# Reading a Tryptophan and Arginine Surface: Serial Changes to a Designed Minibinder

The most distinctive residue of this site is a helical tryptophan on the target, exposed enough for a binder to cover. Another tryptophan sits nearby in a loop, and beside them runs a strand surface rich in arginine. The site thus offers both broad aromatic faces and positive charge. The target is dihydroneopterin triphosphate diphosphatase from a Gammaproteobacteria bacterium, an enzyme of folate biosynthesis. The binder is an 86-residue helical minibinder.

Nothing here has been measured: the structures and the rankings alike are computed by a prediction model, and whether any design binds is unknown.

Target sequence: MPSDSQLQFKRPESILLVIHTLTHQVLLMKRIRAPAYWQSVAGSIRWSGETALEAAVRELREETGISINASKIKDWQRRFRFTIPPSMRQRFEPGVTRNLEHVYSLCLPRPAPVVLKPDEHSAYCWVDIKMADSMVWSWTNREAIRMVREMRV

Starting binder sequence: GIEKEIKKIFKAAGEDDVGEVILRVANENKDFYEALEKALKMNIPELKKTLKKYSKMKPKTPRDYNLNQLAQSALYAIIDYKEAQQ

Predicted complex (target, then binder):
Amino acid sequence: MPSDSQLQFKRPESILLVIHTLTHQVLLMKRIRAPAYWQSVAGSIRWSGETALEAAVRELREETGISINASKIKDWQRRFRFTIPPSMRQRFEPGVTRNLEHVYSLCLPRPAPVVLKPDEHSAYCWVDIKMADSMVWSWTNREAIRMVREMRV
Amino acid sequence: GIEKEIKKIFKAAGEDDVGEVILRVANENKDFYEALEKALKMNIPELKKTLKKYSKMKPKTPRDYNLNQLAQSALYAIIDYKEAQQ
Repeated sequence: MPSDSQLQFKRPESILLVIHTLTHQVLLMKRIRAPAYWQSVAGSIRWSGETALEAAVRELREETGISINASKIKDWQRRFRFTIPPSMRQRFEPGVTRNLEHVYSLCLPRPAPVVLKPDEHSAYCWVDIKMADSMVWSWTNREAIRMVREMRV
Repeated sequence: GIEKEIKKIFKAAGEDDVGEVILRVANENKDFYEALEKALKMNIPELKKTLKKYSKMKPKTPRDYNLNQLAQSALYAIIDYKEAQQ
């Protein structure tokens, strides 16, 4: 069971899931909360024994309404540790400054219908992967998109 | 060059993937390369002071924000590496 502190605070370990198509469109979603930047699917792994892959499947469904078998998600086996912005540190236990992010992708045959979680994202779009590269805010999201863009399949 | 030392530092941290990004950015940005070179020569107190300075900056553009983020990642890894050598 997670401690009381863990119930109040986010786990400083998350997933990033780039959703793209066979013809190199990328799904981006616009955050409701400021800063209202565009991003891929992302979210913290739960304290309760959830694996990174399980979190990726859960966040996908919660944020987009897309349900898929975990076997369809590519695990890049890459992790990016980054400094949590000061503006977000209150979401984490005092003294926590770094977040570990696991990188995944999901390739769909074509753009799929998206059902947004309306209290998290206000808009979505399917954009060419070159455009997606320039739209996302974080270096980790940009790097993940670059990895997908350079993939030969 | 800094490549060998950065790879060693990030391998020791278990963050090879971040090290790869840092080296790519350093090869594309002369100022970032030079800052990284200087950081590698700093002692631990100097490194911690530098990290605190970066953490208090308020970058105005996405590019500068991300450069600041990567600089902090490098400083954390270098500090951890040097502390482990003590």

The helical tryptophan is W139, its loop neighbor is W137, and the arginines include R78, R81 and R98. Two binder segments cover them. Helix 2, with D17, V18, V21 and R24, faces the strands and the target helix bearing E143. Helix 5, from P62 to Y76, crosses both tryptophans and reaches T83 and R98. Each design below is compared with the parent sequence, meaning the best-ranked binder so far.

## 1. D to H at position 17

The change is D to H at position 17, on helix 2. In the parent sequence, D17 forms a salt bridge with target R78 and also touches F80. The new design scores level with the parent, which is kept. H17 still rests against R78 and F80, adds contact with R79, and hydrogen-bonds to the R79 backbone. These contacts may offset the lost negative charge.

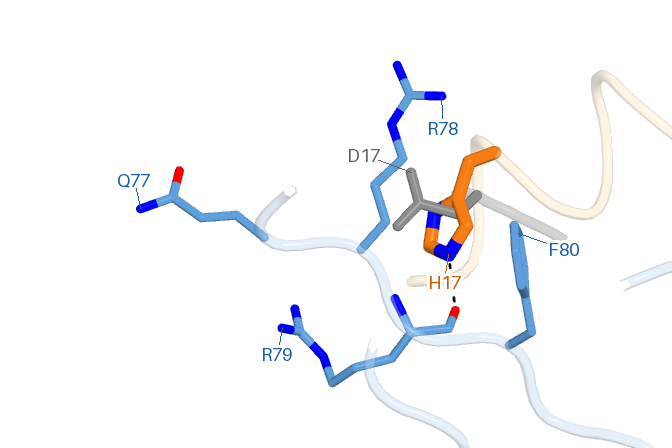
Close-up of D17H with target residues Q77, R78, R79 and F80; the old side chain is gray, the new one orange and the target's residues blue. Dashes in these pictures mark polar contacts in a single prediction; the text goes by what most predictions agree on, which may be fewer bonds.

## 2. R to M at position 24

Further along helix 2, the change is R to M at position 24. R24 pairs with target E143 in a salt bridge while lying against R146, whose like charge is unfavorable. The design ranks far lower than the parent sequence and is dropped. M24 keeps only the contact with R146. Losing the charge pair with E143 may contribute to the predicted loss.

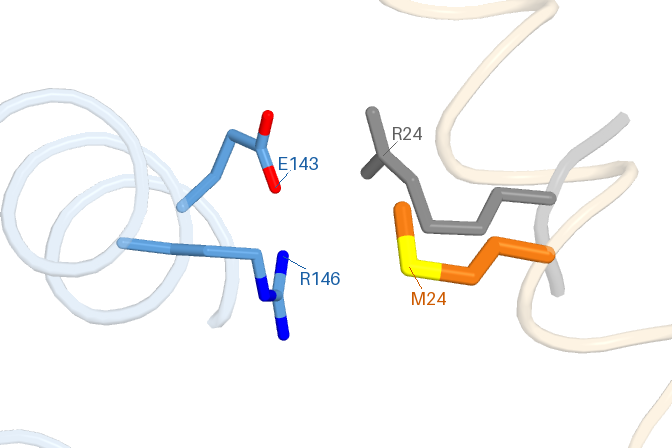
Close-up of R24M with target residues E143 and R146.

## 3. N to Q at position 66

On helix 5, the change is N to Q at position 66. The N66 side chain hydrogen-bonds to the backbone of target W137 and W139 and contacts S138 and W139. The design scores above the parent sequence and replaces it. Q66 now hydrogen-bonds to the backbone of V136 and W137, still touching S138 and W139. A longer amide probably suits this stretch because it extends the reach without losing polarity.

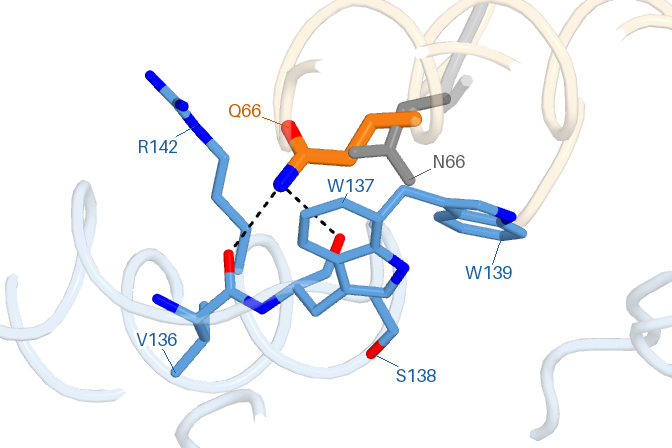
Close-up of N66Q with target residues V136, W137, S138, W139 and R142.

## 4. L to Y at position 70

One helical turn on, the change is L to Y at position 70, where L70 lies against target W139. It is computed to be highly unfavorable, and the parent sequence stays. Y70 still meets W139, but elsewhere the binder's E20 loses its salt bridge with R78. Added size or the polar hydroxyl may be poorly accommodated; the direct contacts do not settle which.

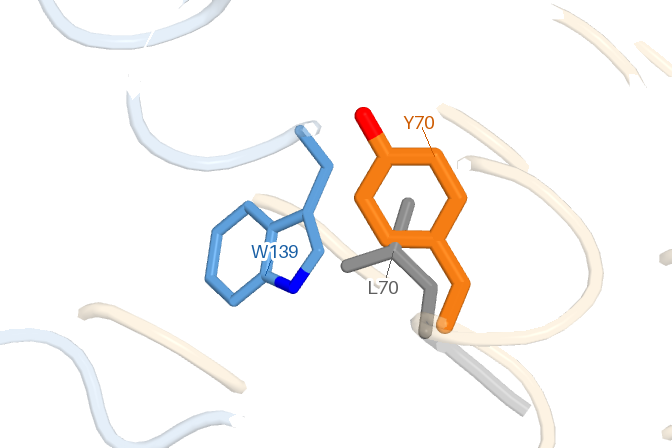
Close-up of L70Y with target residue W139.

## 5. R to W at position 24

Position 24 is changed again, this time R to W. As before, the parent's R24 bridges to target E143 and lies against R146. The design falls far below the parent sequence and is not carried forward. W24 touches R146 but has no contact with E143. Like methionine, tryptophan is neutral, so the missing charge pair is again a plausible factor.

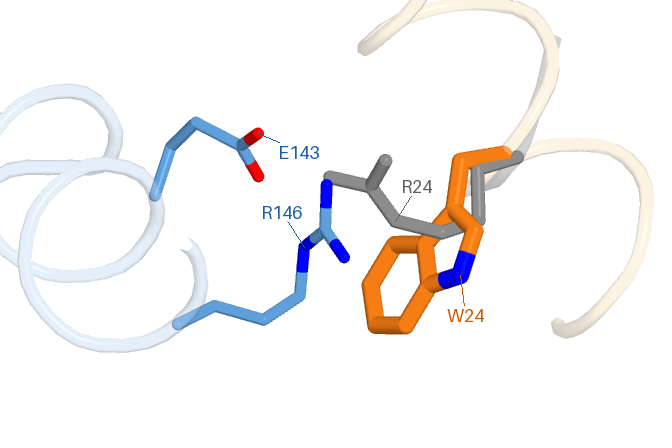
Close-up of R24W with target residues E143 and R146.

## 6. V to Y at position 18

The change is V to Y at position 18, on the face of helix 2 where V18 contacts target F80 and W139. The outcome is a far lower rank, and the parent sequence is retained. Y18 touches F82 and W139 and hydrogen-bonds to W139. Meanwhile, helix 5 contacts shift: P62 leaves W137 for Y37, Q66 trades its bond to the W137 backbone for one to R142, and Q72 loses its bond to T83. The larger side chain may disturb the fit between the two helices and the target.

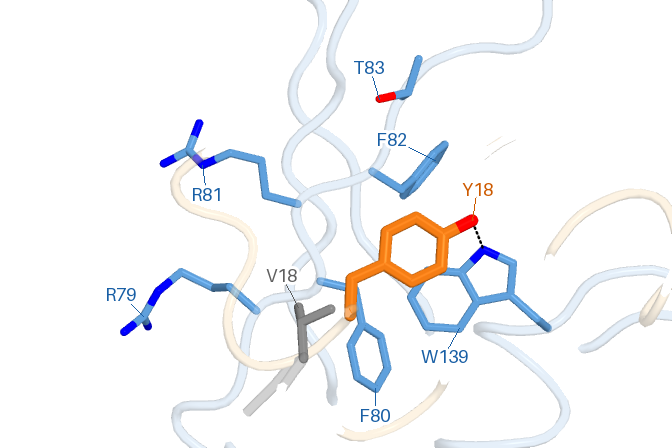
Close-up of V18Y with target residues R79, F80, R81, F82, T83 and W139.

## 7. V to N at position 18 with T to G at position 61

Two changes arrive together: V to N at position 18, and T to G at position 61, in the loop before helix 5. V18 touches target F80 and W139, while T61 makes only slight contact with W137. The pair is computed to be favorable, and both changes enter the parent sequence. N18 hydrogen-bonds to the R81 backbone and still lies against W139; V21 gains contact with F80, though Q72 loses its bond to T83. G61 remains at the edge of W137. The small polar N18 may help by satisfying the strand backbone, but the two effects are not separated.

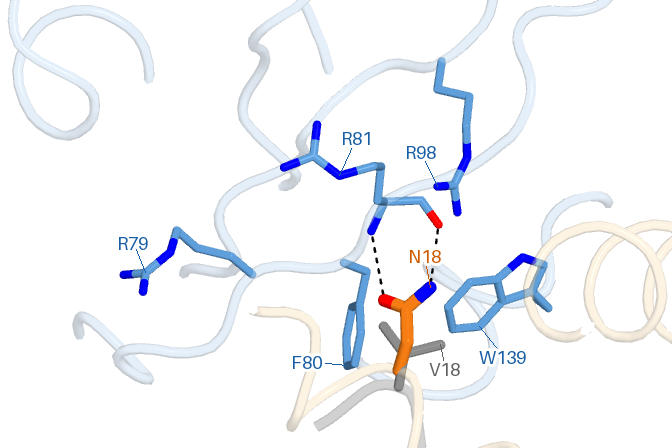
Close-up of V18N with target residues R79, F80, R81, R98 and W139.

## 8. P to L at position 62

At the start of helix 5, the change is P to L at position 62, where P62 rests against target W137. This design ranks level with the parent sequence, which stays in place. L62 spreads over Y37, M135, V136 and W137. The wider nonpolar contact brings no predicted gain, and the contacts do not explain why.

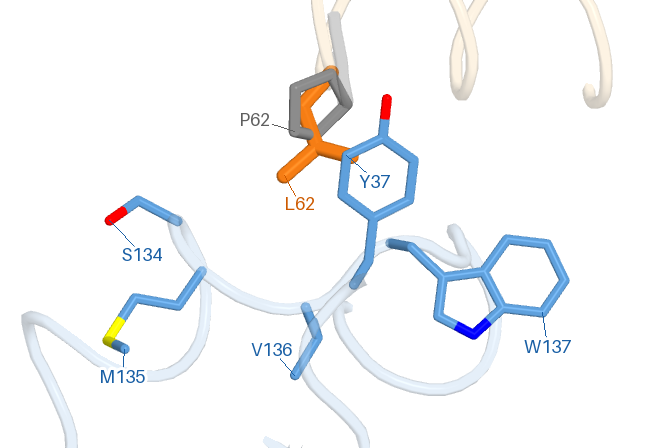
Close-up of P62L with target residues Y37, S134, M135, V136 and W137.

## 9. Y to F at position 65 with Q to M at position 66

Neighboring positions on helix 5 change together: Y to F at 65 and Q to M at 66. Y65 lies against target W137; Q66 hydrogen-bonds to the backbone of V136 and W137 and touches W137, S138 and W139. The double change scores below the parent sequence and is set aside. F65 contacts P35, P85 and W137, while M66 touches S138, W139 and R142 without hydrogen bonds. Losing the amide's polar contacts could outweigh the added packing, but neither change can be blamed alone.

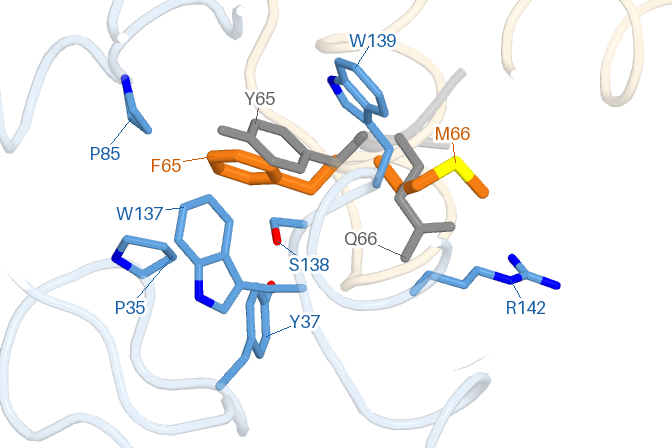
Close-up of Q66M and Y65F with target residues P35, Y37, P85, W137, S138, W139 and R142.

## 10. G to D at position 61

The change is G to D at position 61, in the loop where G61 only grazes target W137. Its score matches that of the parent sequence, which is kept. D61 settles into no steady contact with the target. With so little interaction before or after, a small effect is unsurprising.

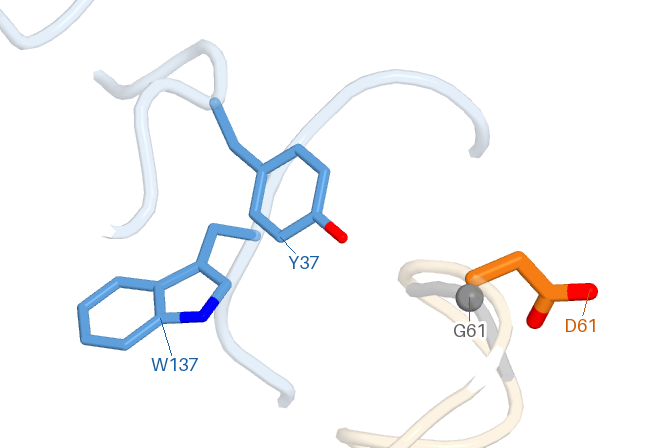
Close-up of G61D with target residues Y37 and W137.

## 11. L to F at position 70

Position 70 returns with L to F; in the parent sequence, L70 covers target W139. The two rank alike, and L70 remains. F70 also lies against W139, while Q66 gains a hydrogen bond to R142 but loses its contact with W137. An aromatic ring is therefore tolerated in this parent. That makes the hydroxyl a likelier problem for the earlier tyrosine, although the parent has changed since.

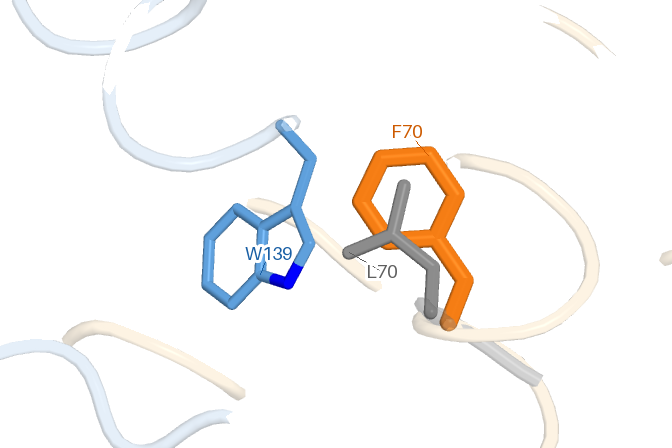
Close-up of L70F with target residue W139.

## 12. Y to R at position 76

Near the end of helix 5, the change is Y to R at position 76, where Y76 lies against target R98. No clear difference in rank results, and the parent sequence stands. R76 keeps contact with R98 but places two positive charges close together. That repulsion may cancel any benefit of the longer side chain.

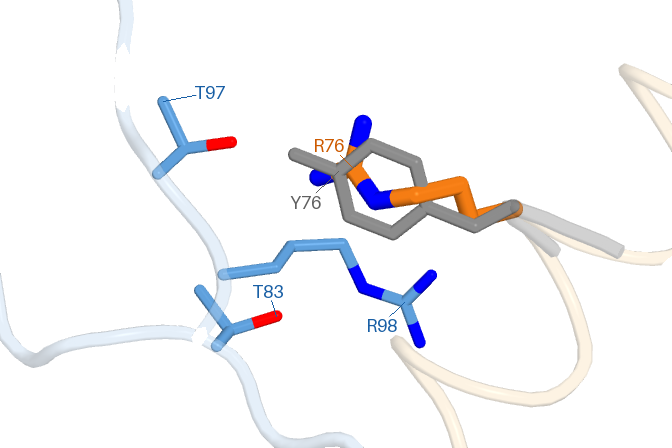
Close-up of Y76R with target residues T83, T97 and R98.

## 13. D to W at position 17

The change is D to W at position 17. D17 forms a salt bridge with target R78, hydrogen-bonds to the R79 backbone and touches F80. The computed rank is essentially unchanged, so D17 stays. W17 rests against R78 and F80, and Y65 gains contacts with P35 and Y37, while Q66 loses its contacts with W137. Broad aromatic packing may compensate for the missing charge.

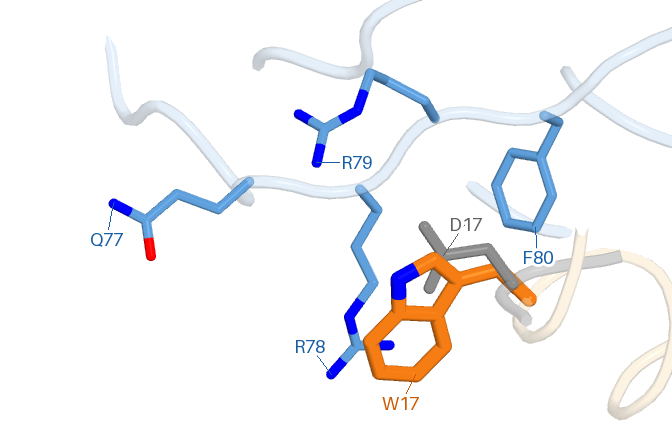
Close-up of D17W with target residues Q77, R78, R79 and F80.

## 14. S to D at position 73

On helix 5, the change is S to D at position 73, where S73 has only marginal contact with target R81 and R98. The design ranks higher and becomes the parent sequence. D73 forms a salt bridge with R98, hydrogen-bonds to T83, its backbone and W139, and touches F82. Elsewhere, the G61 backbone bonds to Y37, while Q66 loses its contacts with W137. A negative charge beside an arginine is the plainest likely reason for the gain.

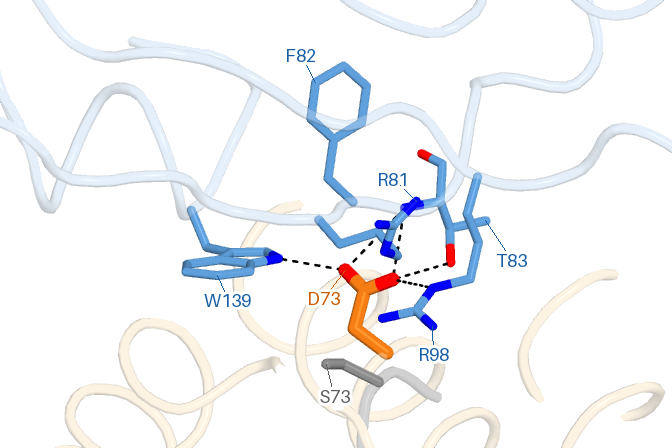
Close-up of S73D with target residues R81, F82, T83, R98 and W139.

## 15. D to T at position 73

The same position now changes from D to T, putting at stake D73's salt bridge with target R98 and its hydrogen bonds to T83 and W139. The design scores below the parent sequence, and D73 is kept. T73 retains only contact with W139. Threonine is polar but uncharged, so it cannot replace the ionic pair.

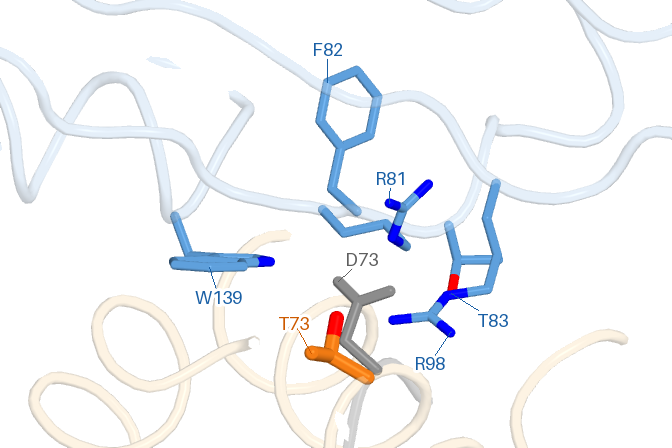
Close-up of D73T with target residues R81, F82, T83, R98 and W139.

## 16. R to V at position 63

Early in helix 5, the change is R to V at position 63. R63 lies against target R142, a pairing of like charges. The design is computed to be neither favorable nor unfavorable, and the parent sequence holds. V63 touches S134 instead. Relief from repulsion may be balanced by the lost contact with R142.

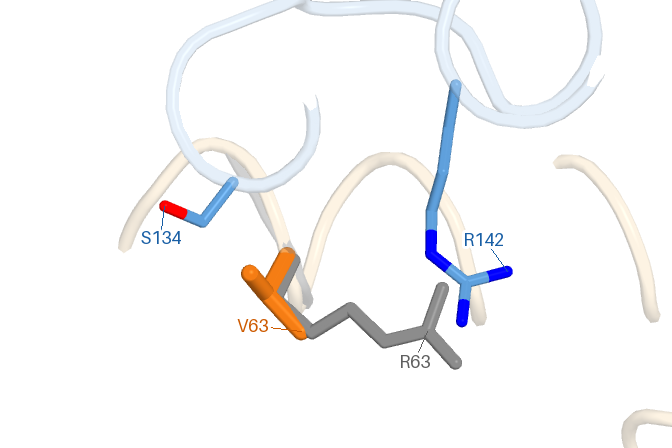
Close-up of R63V with target residues S134 and R142.

## 17. R to W at position 24

R to W at position 24 is tried again, now in a parent sequence carrying N18, G61, Q66 and D73. R24 still bridges to target E143 and touches R146. This time the design scores level with its parent, which is retained. W24 again contacts only R146. The direct contacts match those of the earlier attempt, so they do not explain the milder result; the altered surroundings may matter.

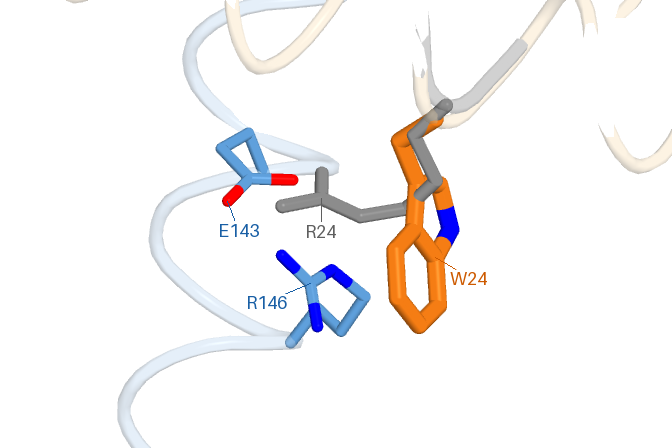
Close-up of R24W with target residues E143 and R146.

## The final design

The best-ranked design carries four changes from the start: V to N at position 18, T to G at 61, N to Q at 66 and S to D at 73. It ranks far above the starting sequence, and its interface is predicted with confidence.

Final binder sequence: GIEKEIKKIFKAAGEDDNGEVILRVANENKDFYEALEKALKMNIPELKKTLKKYSKMKPKGPRDYQLNQLAQDALYAIIDYKEAQQ

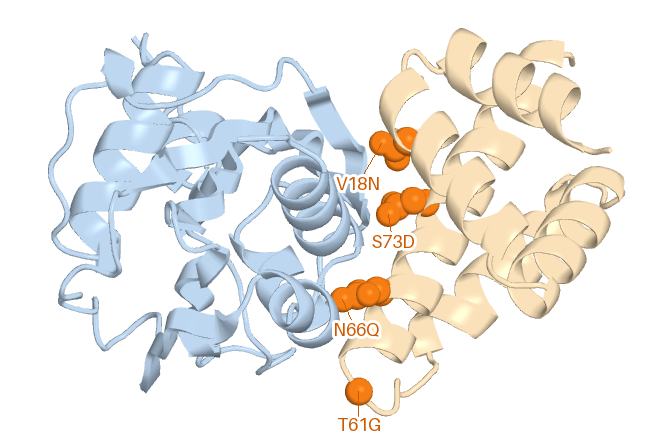
The whole final complex, with the target pale blue, the binder pale orange, and the side chains that differ from the start shown as orange spheres.

## What this target wants from a binder

The predictions favor a binder that covers W139 and answers the nearby arginines and exposed backbone with well-placed polar groups. The clearest case is position 73, where aspartate pairs with R98 and bonds to T83; serine and threonine both rank lower. Position 66 favors a long amide that reaches the loop backbone around V136. Asparagine ranks lower there, and methionine does too, though only when tested alongside a change at 65.

Position 70 favors a nonpolar side chain against W139: leucine and phenylalanine rank alike, while tyrosine fares far worse in an earlier parent. At position 18, a small polar asparagine that bonds to the R81 backbone looks promising, but its gain came together with glycine at 61. Bulky tyrosine at 18 is best avoided.

Other positions are more forgiving. Position 17 accepts aspartate, histidine or tryptophan, so its salt bridge with R78 does not appear essential. Positions 61, 62, 63 and 76 each tolerate the single replacement tested in the later parents. Arginine at 24 remains the cautious choice for pairing with E143, since neutral replacements rank far lower in early parents, yet tryptophan is tolerated in the last. A residue's value here depends on its surroundings, so a change is worth testing again once its neighbors have changed.